The target is a bacterial four-helix bundle protein with this sequence: MDESSHSPQRIQDRAFEFACRIVKLHEHLCKKGETARRLGNQLLNSGTSIGANLEEAHAGQSRADFIAKCSIALKEARETHFWLRLLAATNQVSADQLKPLTQEAHEIVAILTTIVRKSKGNTEV

The starting binder is a nanobody of 115 residues: QLQLVESGGGLVQAGGSMRLSCAASRNLNDYFVGWHRQAPGKQRELVAKIIVGFIYYADSVKGRFTISRDNTKNTVYLQMNSLKVEDTAVYYCAATSFFGPDRYWGQGTQVTVSS

A model of the two together, with the target as the first chain:
């Protein structure tokens, strides 16, 4: 009941917020050591690209372009989820510390999976 | 330990304005900051938040409320204009880690909007 009193954020806004969190995590990783820095660089690239591709998807003027950009964003979200799990599994950052961000990555993957599936399944003509 | 203390609440007539302040005991560099509210019998809901340089507002307050922060004073503000009776709630300041589980709340300040 009360869940419906909170308007869900648009996916592009969630992805931008997520990118901000990834940037802050990257700053933290750069202070911890060479392995953390190198994995952090990979995480930064994939984690910020989710939102960048969604910005292009919403600026596009064709359904094909929208699907293509959302598909790229989905691939980046899956890669980001992998890096977060790897960072936790190798104790570069504690699993407890990463749990909220890792869960958000998982949810973004789920949302984008649905968007891409529904967009491909719809018949415009 | 991060402590947050809200101030500025009280009784105000509908259509009026009020500014809430949230003083932090330490800098907020590693935190998202925001305001939440809880009306009687309702769940606590997000009102506004600042994420680095970006600001979100709940649809119910857009155009009427403004969140801001002053990093030199470790303070977060909520300017509330065009207040409505449905804005009546306890308002809580929150600070949330960018990538960790830590979330800190103030004790809340009551805002009551009378018609």
């Amino acid at each position: 009941m009360d869940e419906s009193s909170h308007s869900p954020q648009r996916i592009q806004d969630r992805a931008f917020e997520f990118a901000c969190r990834i940037v802050k995590l990257h700053e933290h990783l750069c202070k911890k050591g060479e392995t953390a820095r190198r994995l952090g660089n990979q995480l930064l690239n994939s984690g910020t690209s989710i939102g960048a591709n969604l910005e292009e998807a919403h600026a596009g003027q064709s359904r094909a372009d929208f699907i293509a950009k959302c598909s790229i964003a989905l691939k980046e979200a899956r890669e980001t989820h992998f890096w977060l799990r790897l960072l936790a599994a190798t104790n570069q950052v504690s699993a407890d510390q990463l749990k909220p961000l890792t869960q958000e990555a998982h949810e973004i993957v789920a949302i984008l999976t649905t968007i891409v599936r529904k967009s491909k399944g719809n018949t415009e003509v | 330990q991060l402590q947050l203390v809200e101030s500025g609440g009280g009784l105000v007539q509908a259509g009026g304005s009020m500014r809430l302040s949230c003083a932090a005991s330490r800098n907020l560099n590693d935190y998202f900051v925001g305001w939440h509210r809880q009306a009687p019998g309702k769940q606590r809901e997000l009102v506004a938040k600042i994420i680095v340089g970006f600001i979100y507002y709940a649809d119910s307050v857009k155009g009427r409320f403004t969140i801001s922060r002053d990093n030199t004073k470790n303070t977060v503000y909520l300017q509330m204009n065009s207040l409505k009776v449905e804005d009546t709630a306890v308002y809580y300041c929150a600070a949330t880690s960018f990538f960790g589980p830590d979330r800190y709340w103030g004790q809340g300040t009551q805002v009551t909007v009378s018609s």

Residues are numbered sequentially along each chain, without an antibody numbering scheme. The site is mostly helical, with a face running from target Asp13 to His28 and a neighboring patch at target Asp96 and Gln97. The binder's CDR2 covers the first part of that face, where its Lys49 forms a salt bridge with target Glu17. CDR1 meets target Arg21, and CDR3 reaches from there to the neighboring patch. All structures and effects on binding described here are computed, and none is measured.

Step 1 makes Phe32Asn+Ile51Glu in the binder. Phe32, in CDR1, rests against target Arg21, and Ile51, in CDR2, against target Glu17 and Cys20. Predicted affinity declines steeply from that of the starting design, which is kept. The variant cannot be placed reliably on the target. Both substitutions remove nonpolar surface, and the new glutamate could repel target Glu17, but their effects cannot be separated.

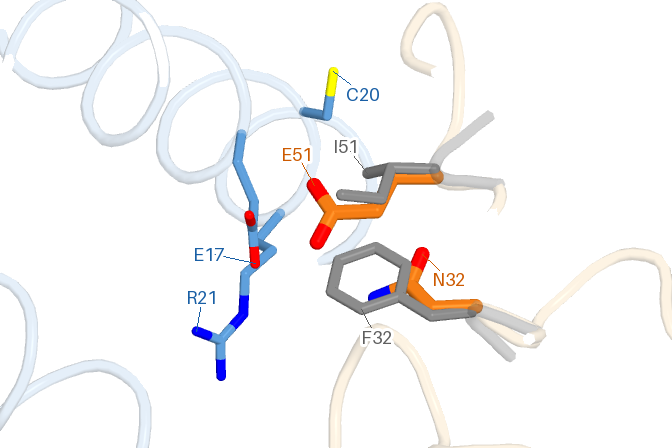
Ile51Glu+Phe32Asn is laid onto the earlier design's pose, with old side chains in gray, new ones in orange, and target Glu17, Cys20 and Arg21 in blue. Dashes in these pictures mark polar contacts in a single prediction; the discussion ignores those that don't recur across predictions.

Step 2 tries Tyr56Phe+Phe98Tyr. In CDR2, Tyr56 touches target Asp13. In CDR3, Phe98 lies against target Lys24 and makes a backbone hydrogen bond to target Arg21. Once the pair is introduced, the modelled interaction strengthens, giving the best design so far. Binder Phe56 now contacts target Gln9, while Tyr98 repeats its predecessor's contacts. The ring at position 56 may settle better without a hydroxyl, though either substitution could supply the gain.

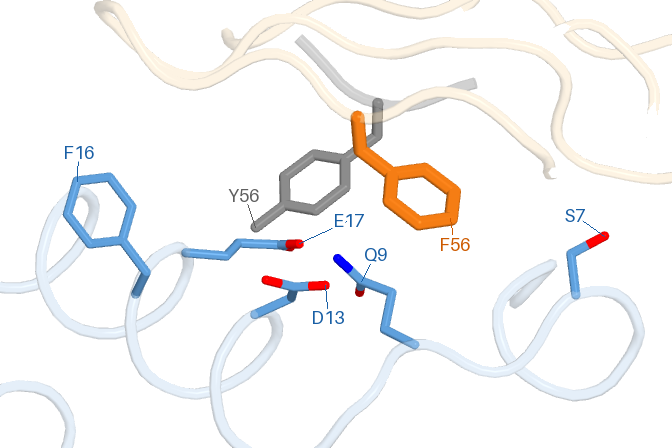
Tyr56Phe is shown with target Ser7, Gln9, Asp13, Phe16 and Glu17.

Step 3 is Gly100Leu, at a CDR3 glycine that at this stage only grazes target Gln97 and Pro100. Under this substitution the interface is expected to become much weaker, so glycine stays. No dependable bound arrangement emerges. Glycine fits tight spaces and allows unusual backbone angles, and the loop may need either property here.

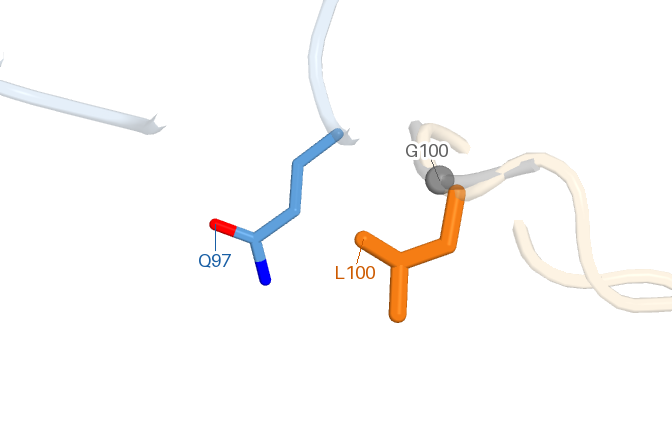
Gly100Leu is shown beside target Gln97.

Step 4 introduces Phe99Ile. This CDR3 ring sits among target Lys24, Leu25, His28 and Gln97, spanning both parts of the site. The prediction makes the substitution a heavy loss for binding, and it is discarded. The binder's position becomes uncertain. Isoleucine is also hydrophobic, which suggests that the size or flat shape of the ring matters.

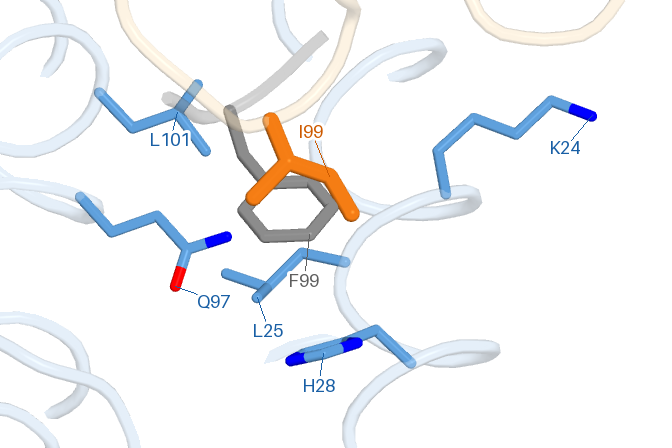
Phe99Ile is shown among target Lys24, Leu25, His28, Gln97 and Leu101.

Step 5 examines Phe99Thr, replacing the same ring between target Lys24, Leu25, His28 and Gln97. Computed binding is greatly diminished, and phenylalanine remains. Again the model finds no convincing placement. Threonine is small, polar and branched close to the backbone, and probably cannot fill the space the ring occupies.

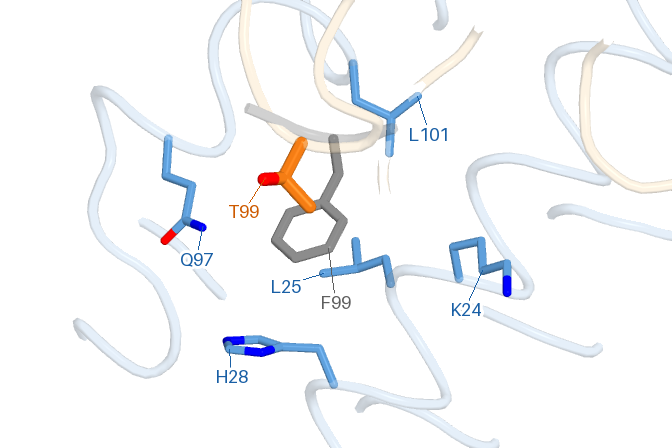
Phe99Thr is laid onto the earlier design's pose, with target Lys24, Leu25, His28, Gln97 and Leu101.

Step 6 combines Val52Met+Thr96Gln. Val52, in CDR2, touches target Lys24, whereas Thr96, in CDR3, has no consistent partner on the target. Predicted affinity improves over the best design so far, and both substitutions are carried forward. Binder Met52 reaches target Cys20 as well as Lys24, Gln96 brushes target Arg21, and Lys49 gains packing against target Glu17. The longer, flexible methionine plausibly covers more of the helix, although its contribution is not isolated.

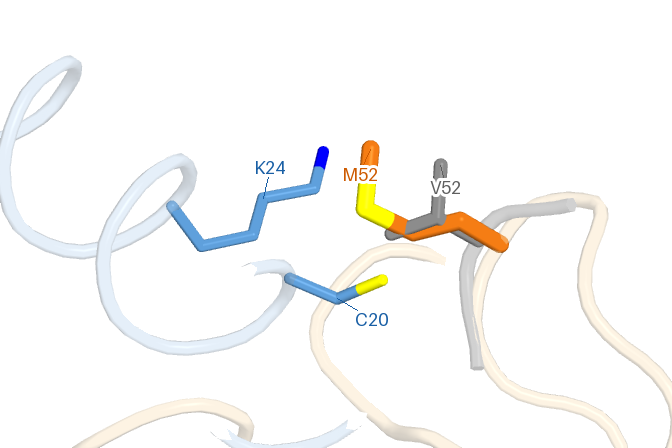
Val52Met is shown with target Cys20 and Lys24.

Step 7 makes Phe54Arg in CDR2, where the original ring leans on target Phe16. With arginine in place, the modelled interaction weakens, and the substitution is dropped. Arg54 still touches target Phe16 and adds a salt bridge to target Asp13, but binder Lys49 and Ile51 lose their packing against target Glu17 and Arg21, respectively. A salt bridge must repay the cost of stripping water from its charges, and this one apparently does not make up for the ring and the lost packing.

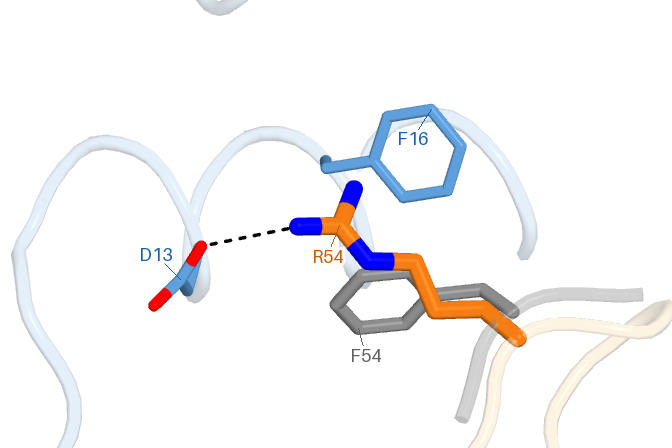
Phe54Arg is shown with target Asp13 and Phe16.

Step 8 tests Phe56Leu+Ser97Ala. Binder Phe56 lies against target Gln9, and Ser97, in CDR3, just reaches target Arg21. Under the pair the interface is predicted to become weaker, so neither is adopted. Leu56 only skims target Gln9 and Asp13, and Ala97 has no lasting contact. Binder Gly100 gains a backbone hydrogen bond with target Gln97, but binder Lys49, Ile51 and Phe99 all lose some packing. Leucine may be a poor replacement for the broad ring, though the pair alone cannot establish this.

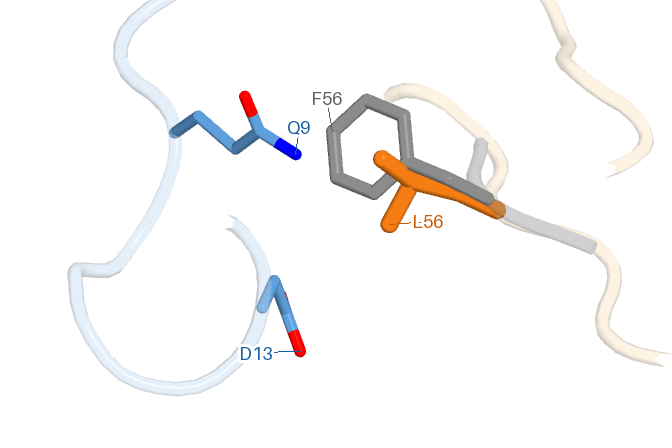
Phe56Leu is shown with target Gln9 and Asp13.

Step 9 is Arg103Tyr, at a CDR3 position with no regular contact with the target. It counts as a gain for predicted binding and joins the best design so far. Tyr103 makes no regular contact either, yet binder Leu46, in the framework, and Phe56 both now rest against target Pro8. The effect may be indirect, since contacts at the substituted position do not explain it.

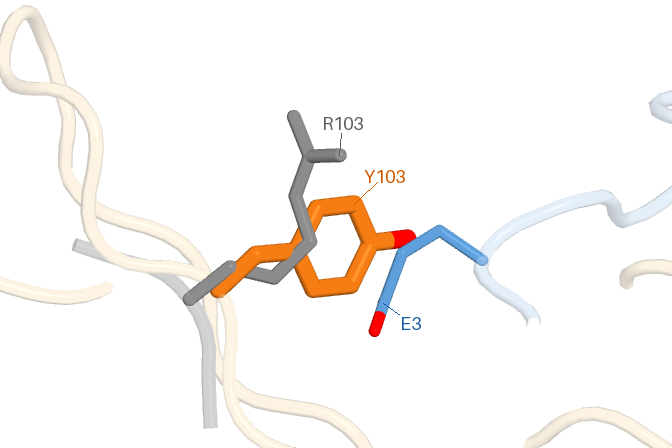
Arg103Tyr is shown with target Glu3.

Step 10 examines Ser97Ala alone, at the serine that lightly touches target Arg21. Computed binding is enhanced, and alanine is retained. The light contact persists, while binder Gly100 gains a backbone hydrogen bond with target Gln97 and binder Phe99 stops packing against that residue. Removing the hydroxyl may let the loop sit more favorably. The result also points to Phe56Leu as the liability in step 8, although the two backgrounds differ at binder position 103.

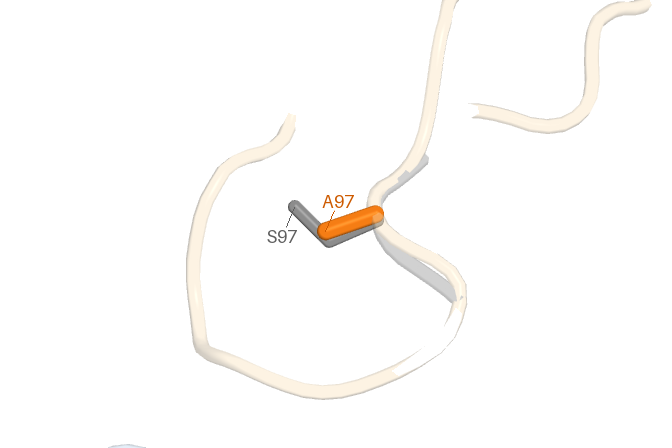
Ser97Ala is shown with no target residue near enough to draw.

Step 11 makes Tyr98Phe+Pro101Arg in CDR3. Tyr98 contacts target Lys24 and bonds through its backbone to target Arg21, while Pro101 rests on target Gln97. Predicted affinity falls far below that of the best design so far, and the pair is rejected. Phe98 keeps the same contacts. Arg101 lies against target Asp96 and Pro100 and forms a salt bridge with the aspartate, but it also approaches the positive charge of target Lys99. Binder Lys49 loses a hydrogen bond to target Gln9. Repulsion and the loss of proline's rigidity are plausible causes, and the missing tyrosine hydroxyl may contribute.

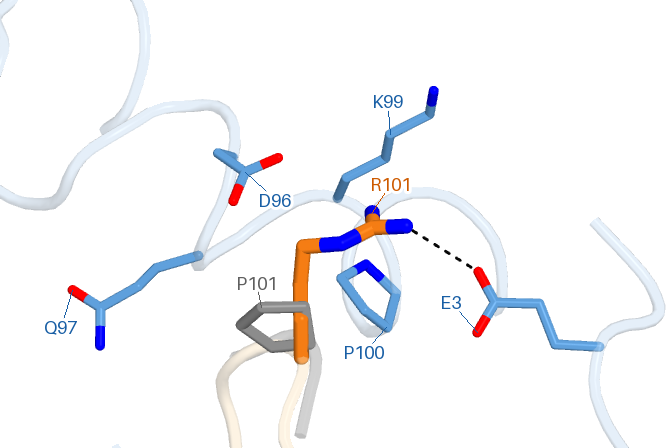
Pro101Arg is shown with target Glu3, Asp96, Gln97, Lys99 and Pro100.

Step 12 tries Tyr98Leu+Phe99Tyr. Binder Tyr98 engages target Arg21 and Lys24, and Phe99 now sits among target Lys24, Leu25, His28 and Leu101. Once both are replaced, the modelled interaction weakens sharply, so the earlier rings stay. Leu98 preserves the contacts at its position. Tyr99 adds a hydrogen bond to target His28 but loses target Leu101, and binder Leu46, Ile51 and Met52 give up some packing. A hydroxyl may be unwelcome beside the target's leucines, but the loss of the ring at position 98 could also matter.

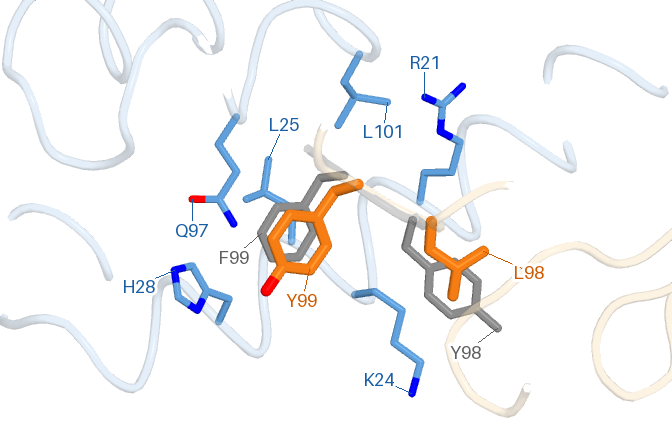
Phe99Tyr+Tyr98Leu is shown with target Arg21, Lys24, Leu25, His28, Gln97 and Leu101.

Step 13 introduces Met52Tyr+Gly100Trp. Binder Met52 covers target Cys20 and Lys24, and Gly100 bonds backbone to backbone with target Gln97. Under these substitutions the interface is expected to become far weaker, and they are set aside. The model yields no trustworthy complex. Crowding by tryptophan would agree with the Gly100Leu result, although the tyrosine's share is unknown.

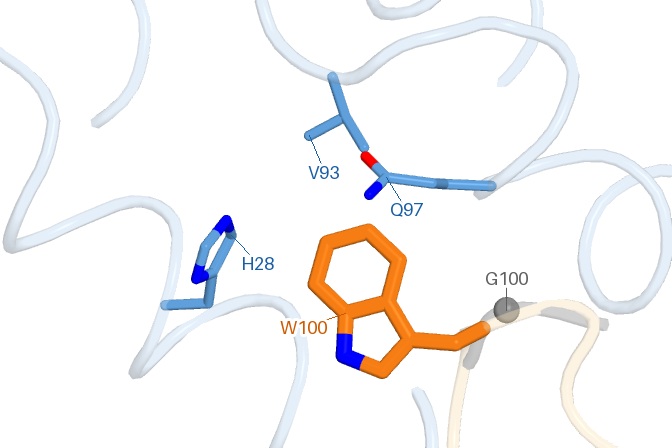
Gly100Trp is shown with target His28, Val93 and Gln97.

Step 14 is Phe32Ser, at the CDR1 ring that now lies against target Glu17 and Arg21. It amounts to a large loss for predicted binding and is not kept. Ser32 makes no sustained contact, and binder Lys49 loses its hydrogen bond to target Gln9. Long charged side chains have nonpolar stems, and the ring probably covers these in a way that a small polar residue cannot, consistent with step 1.

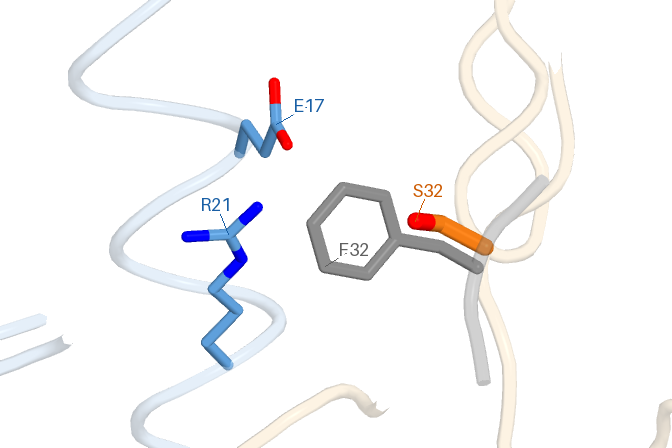
Phe32Ser is shown with target Glu17 and Arg21.

Step 15 examines Phe54Lys, at the binder ring facing target Phe16. Computed binding is diminished, and phenylalanine is kept. Lys54 maintains that contact, but the framework's hold on the target's N-terminal loop changes. Binder Gln43 gains a hydrogen bond to target His6, while binder Arg44 loses packing against target Ser5 and binder Leu46 loses its backbone bond to target His6 and its contact with target Pro8. Together with step 7, this suggests that an aromatic ring suits the position better than a flexible cation.

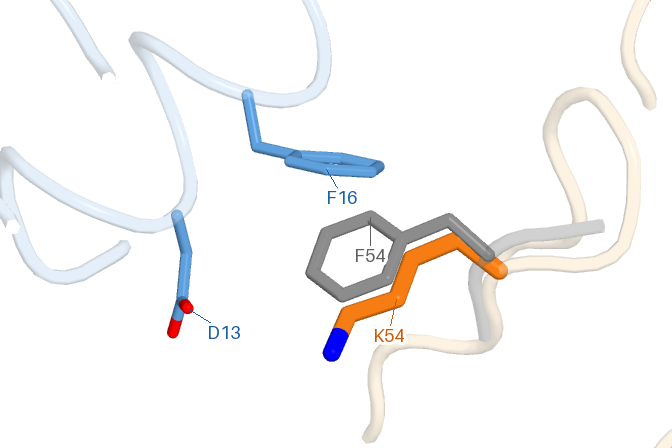
Phe54Lys is shown with target Asp13 and Phe16.

Step 16 combines Phe54Tyr+Gly100Arg, changing the binder ring on target Phe16 and the glycine bonded to target Gln97. Predicted affinity declines greatly, leaving the best design so far unchanged. Tyr54 keeps its aromatic partner and adds a hydrogen bond to target Asp13. Arg100 touches target Gln97 but lacks the backbone bond. Binder Pro101 picks up target Pro100, while binder Leu46, Lys49 and Phe56 lose contacts with target Pro8, Gln9 and Asp13, respectively. Step 3 makes the glycine replacement the likelier cause, but the tyrosine is not tested alone.

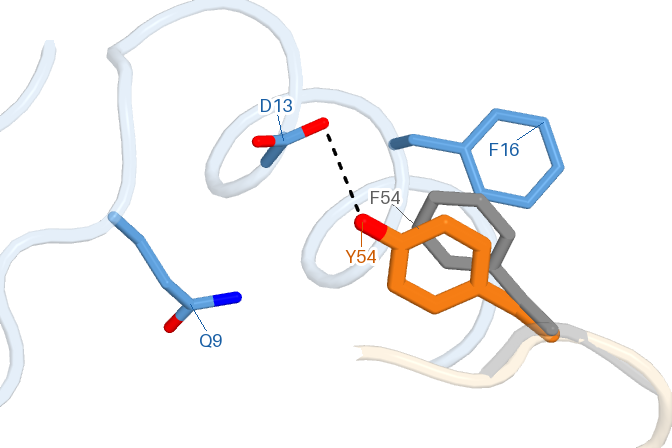
Phe54Tyr is shown with target Gln9, Asp13 and Phe16.

Step 17 makes Phe56Tyr+Tyr98Phe, restoring the starting residues at both positions. Binder Phe56 currently contacts target Gln9 and Asp13, and Tyr98 contacts target Arg21 and Lys24. With this reversal the modelled interaction weakens, and it is not adopted. Tyr56 retains only target Gln9, while contacts at position 98 are unchanged. Binder Leu46 loses target Pro8, and Lys49 loses its bond to target Gln9. As in step 2, the contacts hint that a hydroxyl at position 56 disturbs the fit, but the substitutions remain coupled.

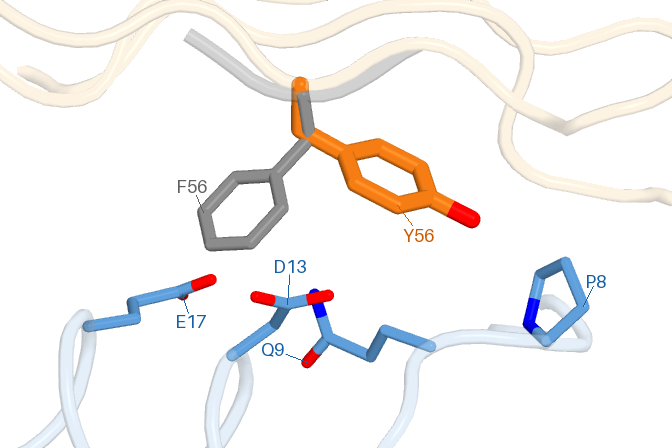
Phe56Tyr is shown with target Pro8, Gln9, Asp13 and Glu17.

Step 18 tests Ala97Tyr, where the binder's alanine makes only glancing contact with target Arg21. Under this substitution the interface is predicted to become much weaker, so alanine stays. Tyr97 scarcely reaches target Gln97, and binder Phe99 regains contact with that residue. Binder Leu46, however, loses its backbone bond to target His6 and its packing against target Ser7 and Pro8. The bulky ring may shift the binder enough to loosen this part of the interface.

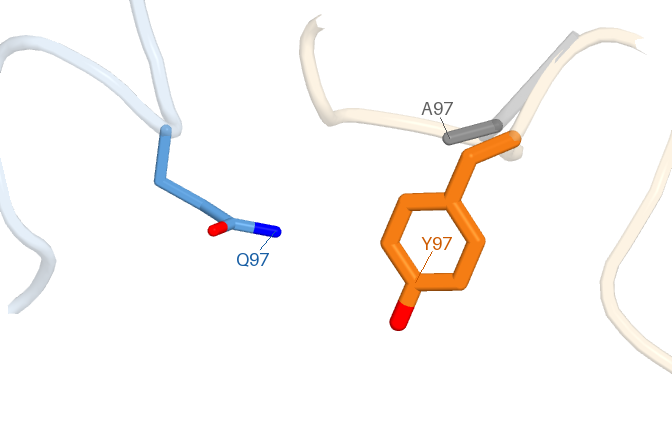
Ala97Tyr is shown beside target Gln97.

Step 19 is Ile51Val, which removes one carbon from the CDR2 side chain lying on target Glu17 and Cys20. The prediction marks it as a loss for binding, and isoleucine is retained. Val51 touches the same residues, so the contacts alone do not explain the decline. The shorter side chain may simply fill the space less snugly.

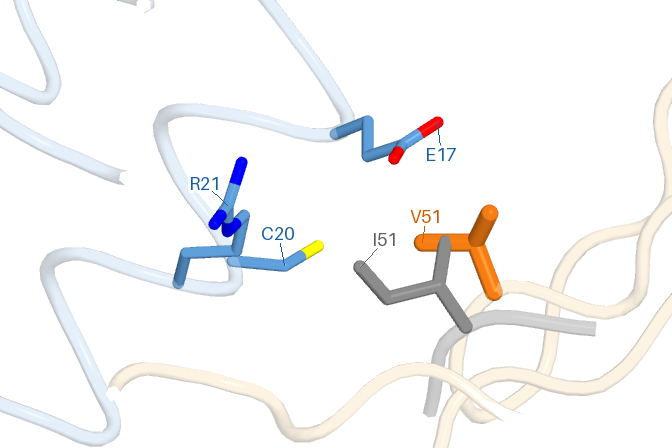
Ile51Val is shown with target Glu17, Cys20 and Arg21.

The best design overall is that of step 10, which carries Val52Met+Tyr56Phe+Thr96Gln+Ser97Ala+Phe98Tyr+Arg103Tyr. Its interface is modelled with confidence, and its predicted binding is far better than that of the starting design.

Its sequence is: QLQLVESGGGLVQAGGSMRLSCAASRNLNDYFVGWHRQAPGKQRELVAKIIMGFIFYADSVKGRFTISRDNTKNTVYLQMNSLKVEDTAVYYCAAQAYFGPDYYWGQGTQVTVSS

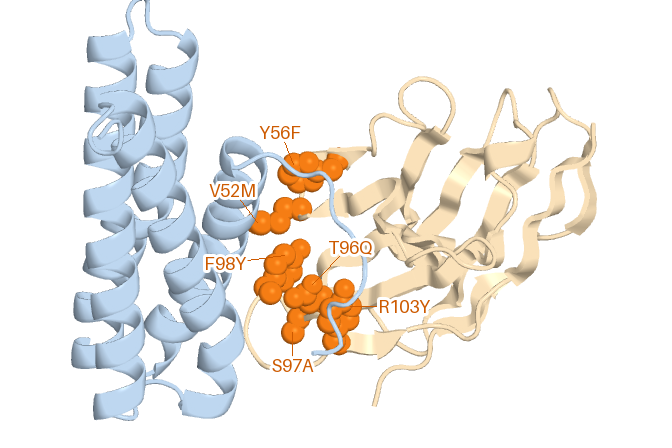
The whole final complex is shown with the target in pale blue, the binder in pale orange, and side chains that differ from the start as orange spheres.

Against this target, the predictions favor covering a charged helical face with well-fitted nonpolar side chains. The clearest preferences are for binder Phe32 over target Glu17 and Arg21, and binder Phe99 among target Lys24, Leu25, His28 and Leu101. In CDR2 they favor Ile51 on target Glu17 and Cys20, and Phe54 on target Phe16. Binder Met52, Phe56, Gln96 and Tyr98 are supported only as members of pairs, and Tyr103 appears to help indirectly. CDR3 does best with small residues at positions 97 and 100, alanine at the first and glycine at the second, where the backbone bonds to target Gln97. Binder Lys49 pairs with target Glu17, and framework His36, Gln43, Arg44 and Leu46 hold the target's N-terminal loop, although these residues are never varied.

The predictions disfavor shrinking the main hydrophobic side chains, adding bulk at binder positions 97 or 100, and placing a positive charge at binder position 54. A new salt bridge or hydrogen bond is not enough to raise predicted affinity in the variants that give up packing or other contacts to make it.